Designing an antibody Fv against arsenate reductase

The target is arsenate reductase: MNSPGDTMKTPPHVLFVCVKNGGKSQMAAGLMNNIAGDSVDVASGGTKPGTSLNQLSVDSLAELGIDISEGSPKPVTPADLEAADVVVTLGREAKVHAPDGTRLETWDTDEPSERGIDGIERMRLVRDDISERVKDLLSRLQS

The starting Fv, numbered sequentially along each chain, is: VH: QVQLQESGPGLVAPSQSLSITCTVSGFSLTSKIVNWVRQPPGKGLEWLGMIMPDGKTNYNSALKSRLSISKDNSKSQVFLKMNSLHTDDTARYYCARESNDFFAYWGQGTTVTVSS VL: DIVLTQSPASLSASVGETVTITCRASGNTDNELAWYQQKQGKSPQLLVYYANKLADGVPSRFSGSGSGTQYSLKINSLQPDDFGSYYCQHDNFYTTFGGGTKLEIK

Co-folded model of the target and the binder:
Amino acid sequence: MNSPGDTMKTPPHVLFVCVKNGGKSQMAAGLMNNIAGDSVDVASGGTKPGTSLNQLSVDSLAELGIDISEGSPKPVTPADLEAADVVVTLGREAKVHAPDGTRLETWDTDEPSERGIDGIERMRLVRDDISERVKDLLSRLQS
Amino acid sequence: QVQLQESGPGLVAPSQSLSITCTVSGFSLTSKIVNWVRQPPGKGLEWLGMIMPDGKTNYNSALKSRLSISKDNSKSQVFLKMNSLHTDDTARYYCARESNDFFAYWGQGTTVTVSS
Amino acid sequence: DIVLTQSPASLSASVGETVTITCRASGNTDNELAWYQQKQGKSPQLLVYYANKLADGVPSRFSGSGSGTQYSLKINSLQPDDFGSYYCQHDNFYTTFGGGTKLEIK
Repeated sequence: MNSPGDTMKTPPHVLFVCVKNGGKSQMAAGLMNNIAGDSVDVASGGTKPGTSLNQLSVDSLAELGIDISEGSPKPVTPADLEAADVVVTLGREAKVHAPDGTRLETWDTDEPSERGIDGIERMRLVRDDISERVKDLLSRLQS
Repeated sequence: QVQLQESGPGLVAPSQSLSITCTVSGFSLTSKIVNWVRQPPGKGLEWLGMIMPDGKTNYNSALKSRLSISKDNSKSQVFLKMNSLHTDDTARYYCARESNDFFAYWGQGTTVTVSS
Repeated sequence: DIVLTQSPASLSASVGETVTITCRASGNTDNELAWYQQKQGKSPQLLVYYANKLADGVPSRFSGSGSGTQYSLKINSLQPDDFGSYYCQHDNFYTTFGGGTKLEIK
């Protein structure tokens, strides 16, 4: 309650999950925050969090003027899952059990390495795929 | 400072169960992942499974039905149990702690021979 | 699951030579790749992590390189203490080791 007599819409809370929380889920959260700002609350976590961010993920977003370098991998907790309005898992290995009433989406994101694309070129394609999915999700949350 | 030490039965008959204890020091089991790895004589390394700080486990899919990993944080001990042993389970068994996502600290290993 | 294929399976070389061992992954590893040395009768020891970072205490004549699906371990100026087996490892939710490379000193 921010002001007397003011009815505030609580922004939807979106939780992005991958295995390590050093790459895809950090990129998704960074992209969504950049596009939507205060109209959503965005968080991310890992099912087996790594030690550090994926530097290619950091670099690929930096090319768009988006800085995620202050983030760090962290675990997904049951409390995180219960607090989220939407939980999005990225990739086939990140699995969670969302509570009843929580929307769970699974994004089987592009994997360019299966066609021989590696390095920063791979990460740009992954970033761009995630960006399109983030925009689609935001469109659905705003309707 | 960080140390891991395996203790196991040595010789076990086929069809019985294997229990190995990994005793750790220099770190807390509530902060680090511990992995189990085995190596049959003259062969390579085979990952068996791991236990996370919160107690969640994950196992080699080929062995999952026979494996159980647990721990006692207060005793600084991690336990490996494997059921329905075969002679192919003869190996040196290691526990290892993760650092930077990889196994920087290993126990000396304990040899388990599965034989009649 | 990612499958790691090491080559060669065995290698003989003389003291002072430079050798290269390769590890190929069946899919992208996001540089979650490590190299281990195992001397006969001993536990494995971490040499390289994140594809190219040396573990503490490892001599600089060891180096890792590669990205994506192709990785190499290079040992410059081979010394007698370098013989043994070498393994690559990929870490994710599941862990996978390569089949190993046995390095023998002539």

Every structure and outcome here is a computed prediction, so experiments might tell a different story.

1. We begin with light-chain E32Q, and predicted affinity rises relative to the starting design. This CDR-L1 position only grazes target Lys20, whether it holds glutamate or glutamine. You might expect an acid to be preferable near a lysine, yet the neutral amide does better, and the contacts don't tell us why. Gln32 carries forward in the new running best.

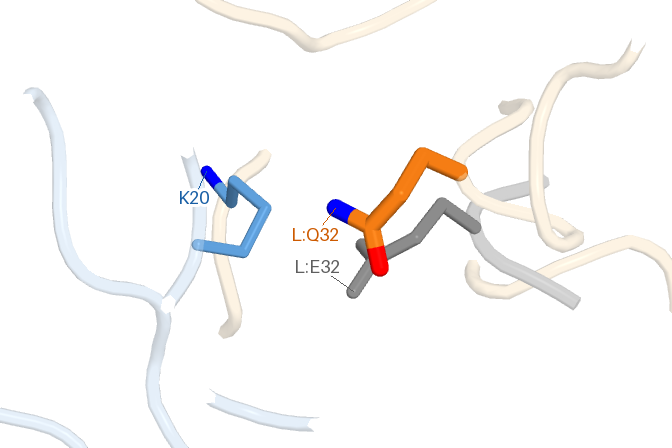
Light-chain E32Q beside target Lys20, with the old side chain in gray, the new one in orange and the target in blue. Throughout, dashed lines are the polar contacts of just the one model drawn; the text goes by what most predictions agree on, which may be fewer bonds.

2. Heavy-chain T30D with light-chain Q32E and F93P is predicted to make the antibody a far weaker binder than the running best. Heavy-chain position 30 has no lasting contact with the target either way, while light-chain Glu32 rests against target Lys20. In CDR-L3, Phe93 lay against target Val19 and Thr47, and proline meets Val19 and Glu93 instead. Some contacts form elsewhere, but hydrogen bonds disappear between heavy-chain Asp101 and target Thr51, and between light-chain Asn92 and target Glu93. Proline's rigid backbone may reshape the loop, though we can't blame any single change.

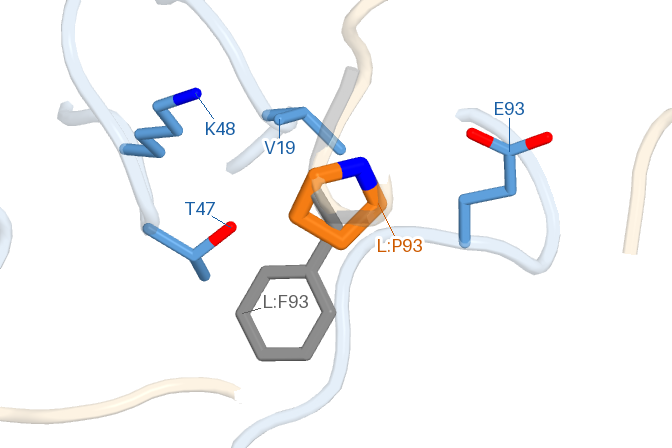
Light-chain F93P with target Val19, Thr47, Lys48 and Glu93.

3. Next is heavy-chain D101N: a large predicted step back from the running best. Asp101, in CDR-H3, sits against target Gly50 and Thr51 and hydrogen-bonds to both the backbone and the side chain of Thr51. With asparagine, no reliable bound arrangement emerges. The residues are nearly the same size, which suggests that this target loop needs the charged carboxylate, a strong hydrogen-bond acceptor.

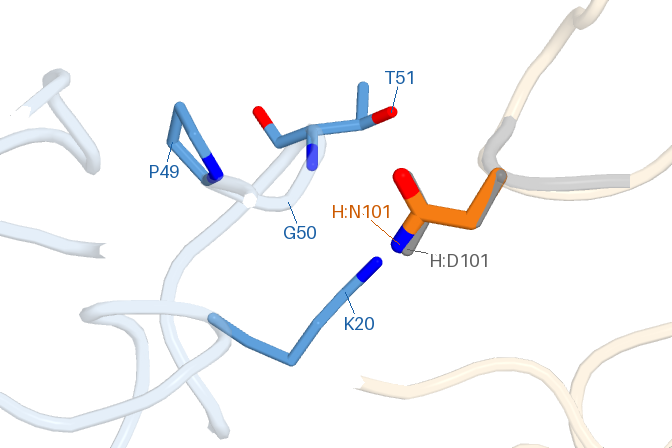
Heavy-chain D101N laid onto the earlier design's pose, with target Lys20, Pro49, Gly50 and Thr51.

4. Taken together, heavy-chain N100L and light-chain Q32D and F93W are expected to give much looser binding than the running best. Beforehand, heavy-chain Asn100 in CDR-H3 brushes target Thr51, light-chain Gln32 brushes target Lys20, and light-chain Phe93 leans on target Val19 and Thr47. The new design can't be placed on the target with confidence. Tryptophan may be too bulky, or an acid at position 32 unwelcome, but these effects aren't separated from that of the leucine.

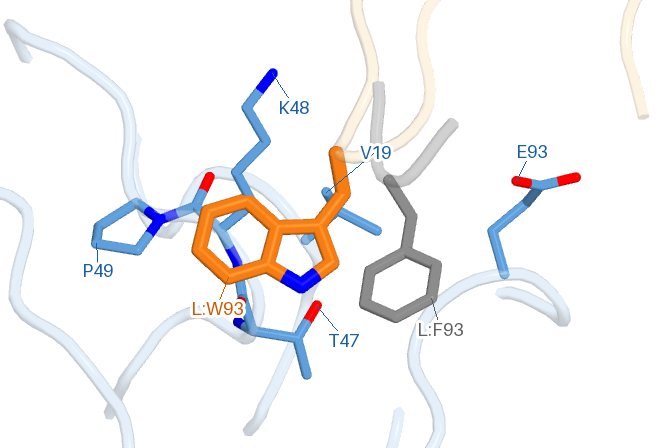
Light-chain F93W overlaid on the earlier design's pose, with target Val19, Thr47, Lys48, Pro49 and Glu93.

5. With heavy-chain T30D and D101S plus light-chain A55E, computed affinity falls sharply. Neither heavy-chain Thr30 nor light-chain Ala55 holds on to the target in the running best, and the new design yields no trustworthy complex. Suspicion falls on heavy-chain Ser101, short and uncharged, because losing that carboxylate was enough to do similar damage in design 3.

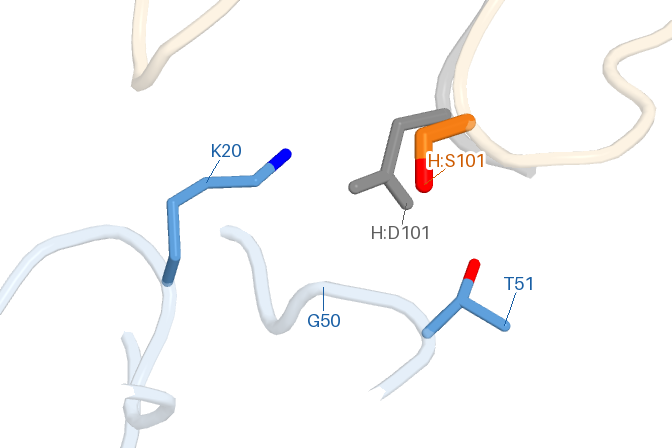
Heavy-chain D101S laid onto the earlier design's pose, with target Lys20, Gly50 and Thr51.

6. Now light-chain F93L; predicted affinity roughly matches the running best. Leucine keeps the contact with target Val19 and trades target Thr47 for Glu93, while heavy-chain Ile33 settles against target Lys48. A smaller hydrophobic side chain seems to serve the valine as well as an aromatic ring does. The running best keeps Phe93.

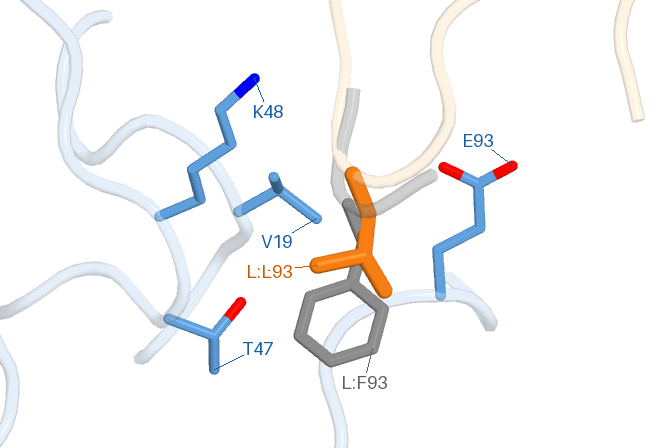
Light-chain F93L with target Val19, Thr47, Lys48 and Glu93.

7. Heavy-chain M52L is predicted to leave the antibody much less potent at binding than the running best. Met52, in CDR-H2, only skims target Thr47 and Lys48, yet with leucine there is no convincing bound structure. Perhaps flexible, unbranched methionine fits where a branched side chain can't. Such light contacts don't by themselves explain so large a loss.

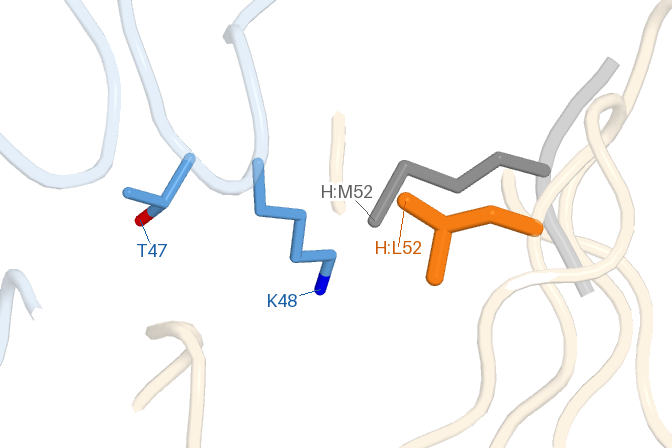
Heavy-chain M52L with target Thr47 and Lys48.

8. Then light-chain Y50S: a steep regression from the running best in modelled binding. Tyr50, in CDR-L2, lies at the edge of contact with target Thr51 and Ser52, and the serine design finds no dependable placement. Serine keeps a hydroxyl but gives up the ring and its reach, so the tyrosine's bulk may help support this side of the interface.

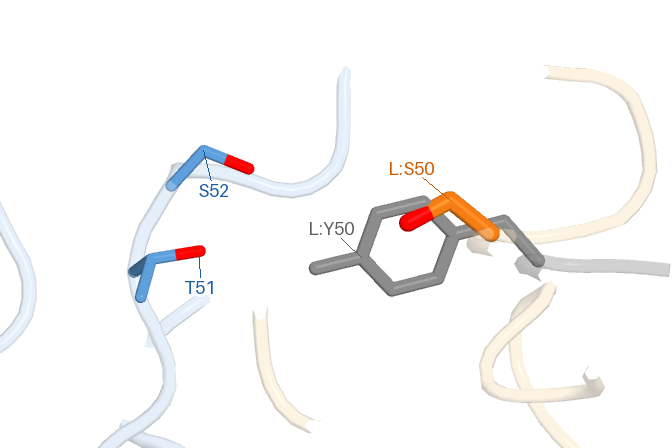
Light-chain Y50S with target Thr51 and Ser52.

9. As a group, heavy-chain F103M and light-chain N28E and F93L are predicted to give far tighter binding than the running best. In CDR-L1, Asn28 rested only on target Glu111. The longer Glu28 lies against target Glu111, Ser113 and Arg122 and forms a salt bridge with the arginine, which plausibly outweighs the like charge of Glu111 nearby. Light-chain Leu93 holds target Val19, and heavy-chain position 103, in CDR-H3, makes no persistent contact before or after. Elsewhere, heavy-chain Ile33 picks up target Lys48, and light-chain Asn92 lets go of target Val19. The salt bridge is the likeliest explanation, though it isn't tested alone. All three changes carry forward in the new running best.

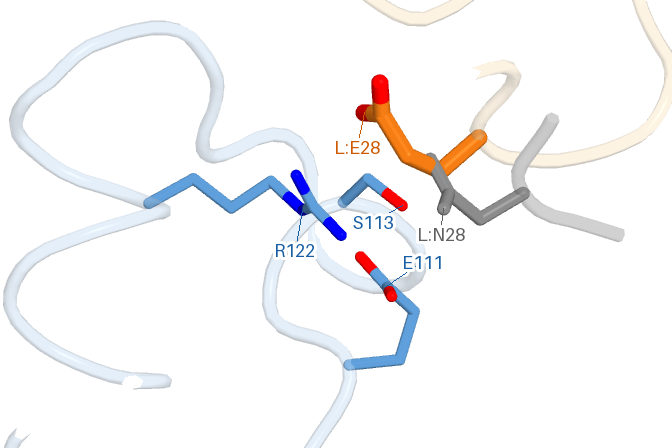
Light-chain N28E with target Glu111, Ser113 and Arg122.

10. With light-chain A55E, computed affinity is more or less maintained. Neither alanine nor glutamate at this CDR-L2 position engages the target consistently, so the added charge appears to have no partner. The change isn't kept.

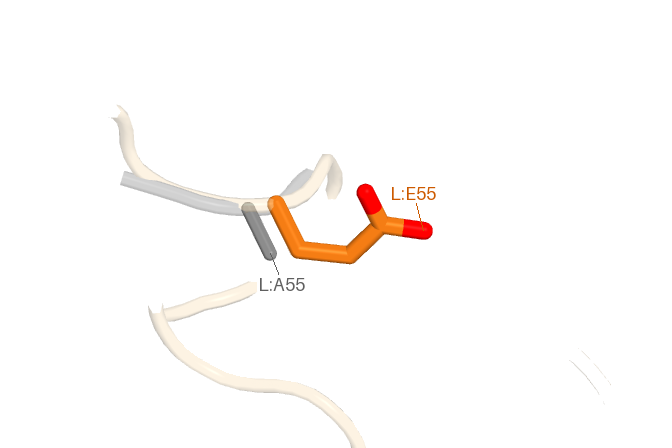
Light-chain A55E, with no target residue near enough to be drawn.

11. We turn to heavy-chain D101E; predicted affinity decreases relative to the running best. Glutamate still meets target Gly50 and hydrogen-bonds to the backbone and side chain of Thr51. It even adds a salt bridge to target Lys20, and light-chain Tyr50 gains a hydrogen bond to target Thr51. What goes missing is the hydrogen bond from residue 101's own backbone to that threonine. The extra methylene may push the loops out of register, a reminder that new contacts needn't mean a better fit.

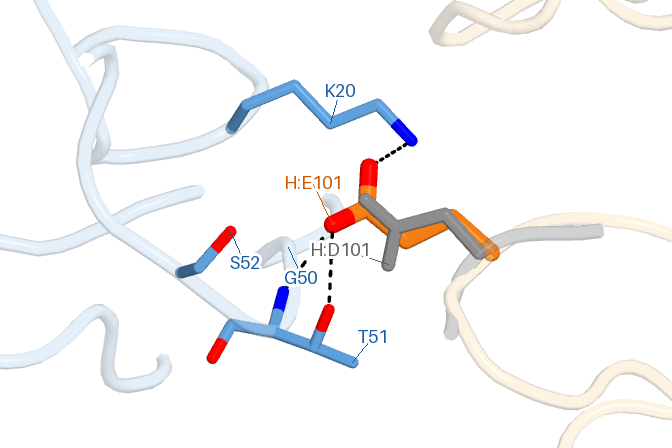
Heavy-chain D101E with target Lys20, Gly50, Thr51 and Ser52.

12. Heavy-chain I33T is expected to make the antibody a weaker binder than the running best. Ile33, in CDR-H1, lies against target Lys48, and the smaller, more polar threonine fails to hold that contact. Remember that lysine has a long hydrocarbon stem beneath its charge. Covering that stem is probably what isoleucine contributes.

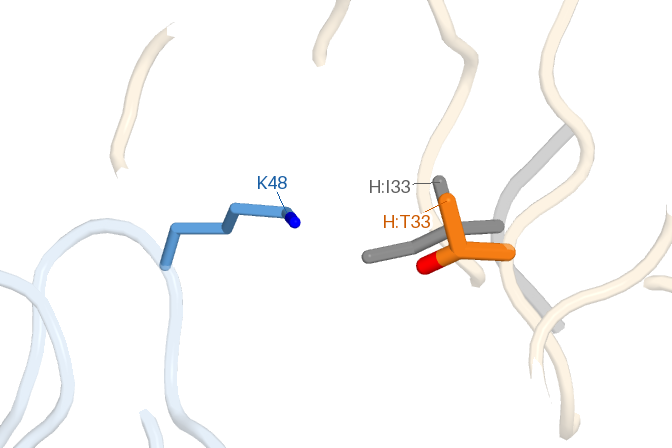
Heavy-chain I33T with target Lys48.

13. Here is heavy-chain D101N again, now on the current running best: a large predicted regression. Aspartate's hydrogen-bond network with target Thr51 and its contact with Gly50 give way to a complex too uncertain to interpret. The gains of design 9 apparently can't make up for losing this carboxylate.

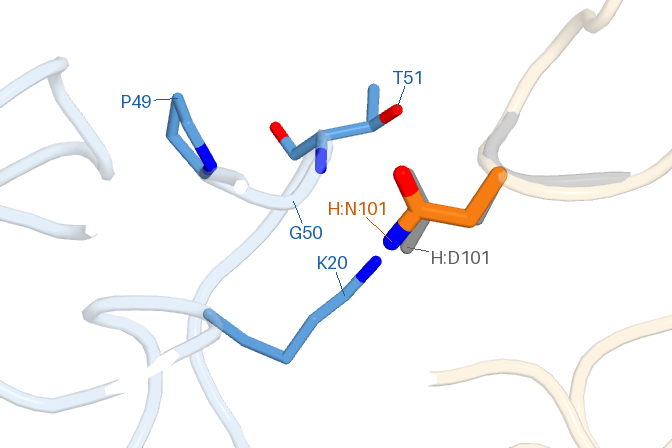
Heavy-chain D101N overlaid on the earlier design's pose, with target Lys20, Pro49, Gly50 and Thr51.

14. Together, light-chain E28N, Q32E and L93F are predicted to give much weaker binding than the running best. Asn28 keeps target Glu111 but loses Ser113 and the salt bridge to Arg122. Glu32 rests on target Lys20, and Phe93 on target Val19 and Thr47. This restores the starting light chain, so heavy-chain Met103 alone can't sustain the improvement. Since position 93 made little difference in design 6, positions 28 and 32 probably account for the loss.

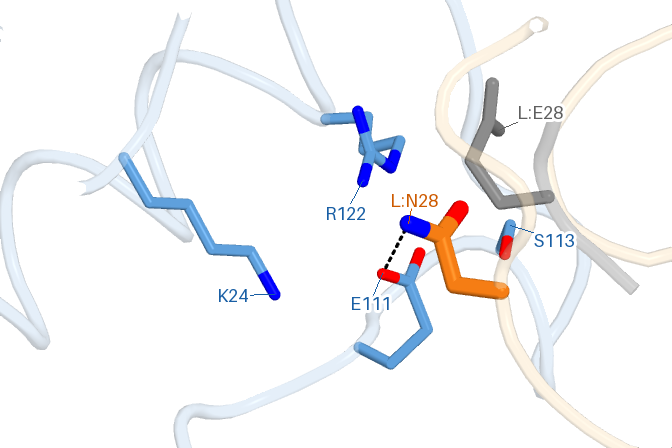
Light-chain E28N with target Lys24, Glu111, Ser113 and Arg122.

The best overall is design 9, which carries heavy-chain F103M and light-chain N28E, E32Q and F93L. It is predicted to bind far better than the start, with moderate confidence in the modelled interface.

Its sequence is: VH: QVQLQESGPGLVAPSQSLSITCTVSGFSLTSKIVNWVRQPPGKGLEWLGMIMPDGKTNYNSALKSRLSISKDNSKSQVFLKMNSLHTDDTARYYCARESNDFMAYWGQGTTVTVSS VL: DIVLTQSPASLSASVGETVTITCRASGETDNQLAWYQQKQGKSPQLLVYYANKLADGVPSRFSGSGSGTQYSLKINSLQPDDFGSYYCQHDNLYTTFGGGTKLEIK

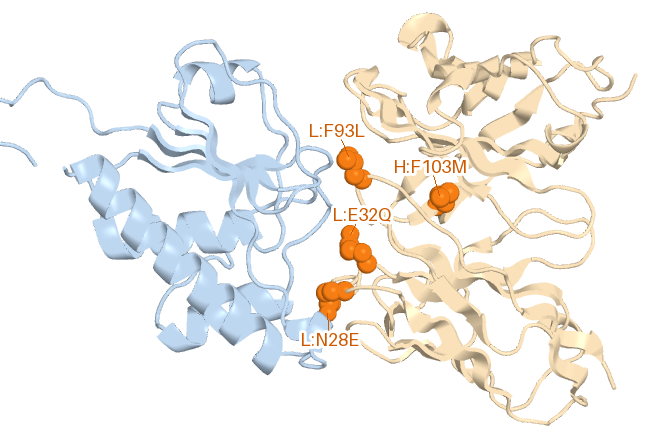
The whole final complex, with the target in pale blue, the antibody in pale orange and the side chains that differ from the start as orange spheres.

So what does this target want? The predictions favor well-placed acids facing its basic residues. Heavy-chain Glu98 pairs with target Lys48, light-chain Asp91 with target Lys20 and Lys48, and light-chain Glu28 and Asp30 with target Arg122. For hydrogen bonding, they favor aspartate at heavy-chain 101, facing target Thr51, over every alternative tried. Light-chain Asn92, never varied, adds hydrogen bonds to target Lys48 and Glu93.

They also favor hydrophobic cover: heavy-chain Ile33, Met50 and Met52 around target Lys48, and leucine or phenylalanine at light-chain 93 against target Val19. At light-chain 32, glutamine is preferred to glutamate.

What they disfavor is neutralizing or lengthening heavy-chain Asp101, putting threonine at heavy-chain 33 or leucine at heavy-chain 52, and shrinking light-chain Tyr50 to serine. Proline and tryptophan at light-chain 93 are also suspect, although each appears only alongside other changes.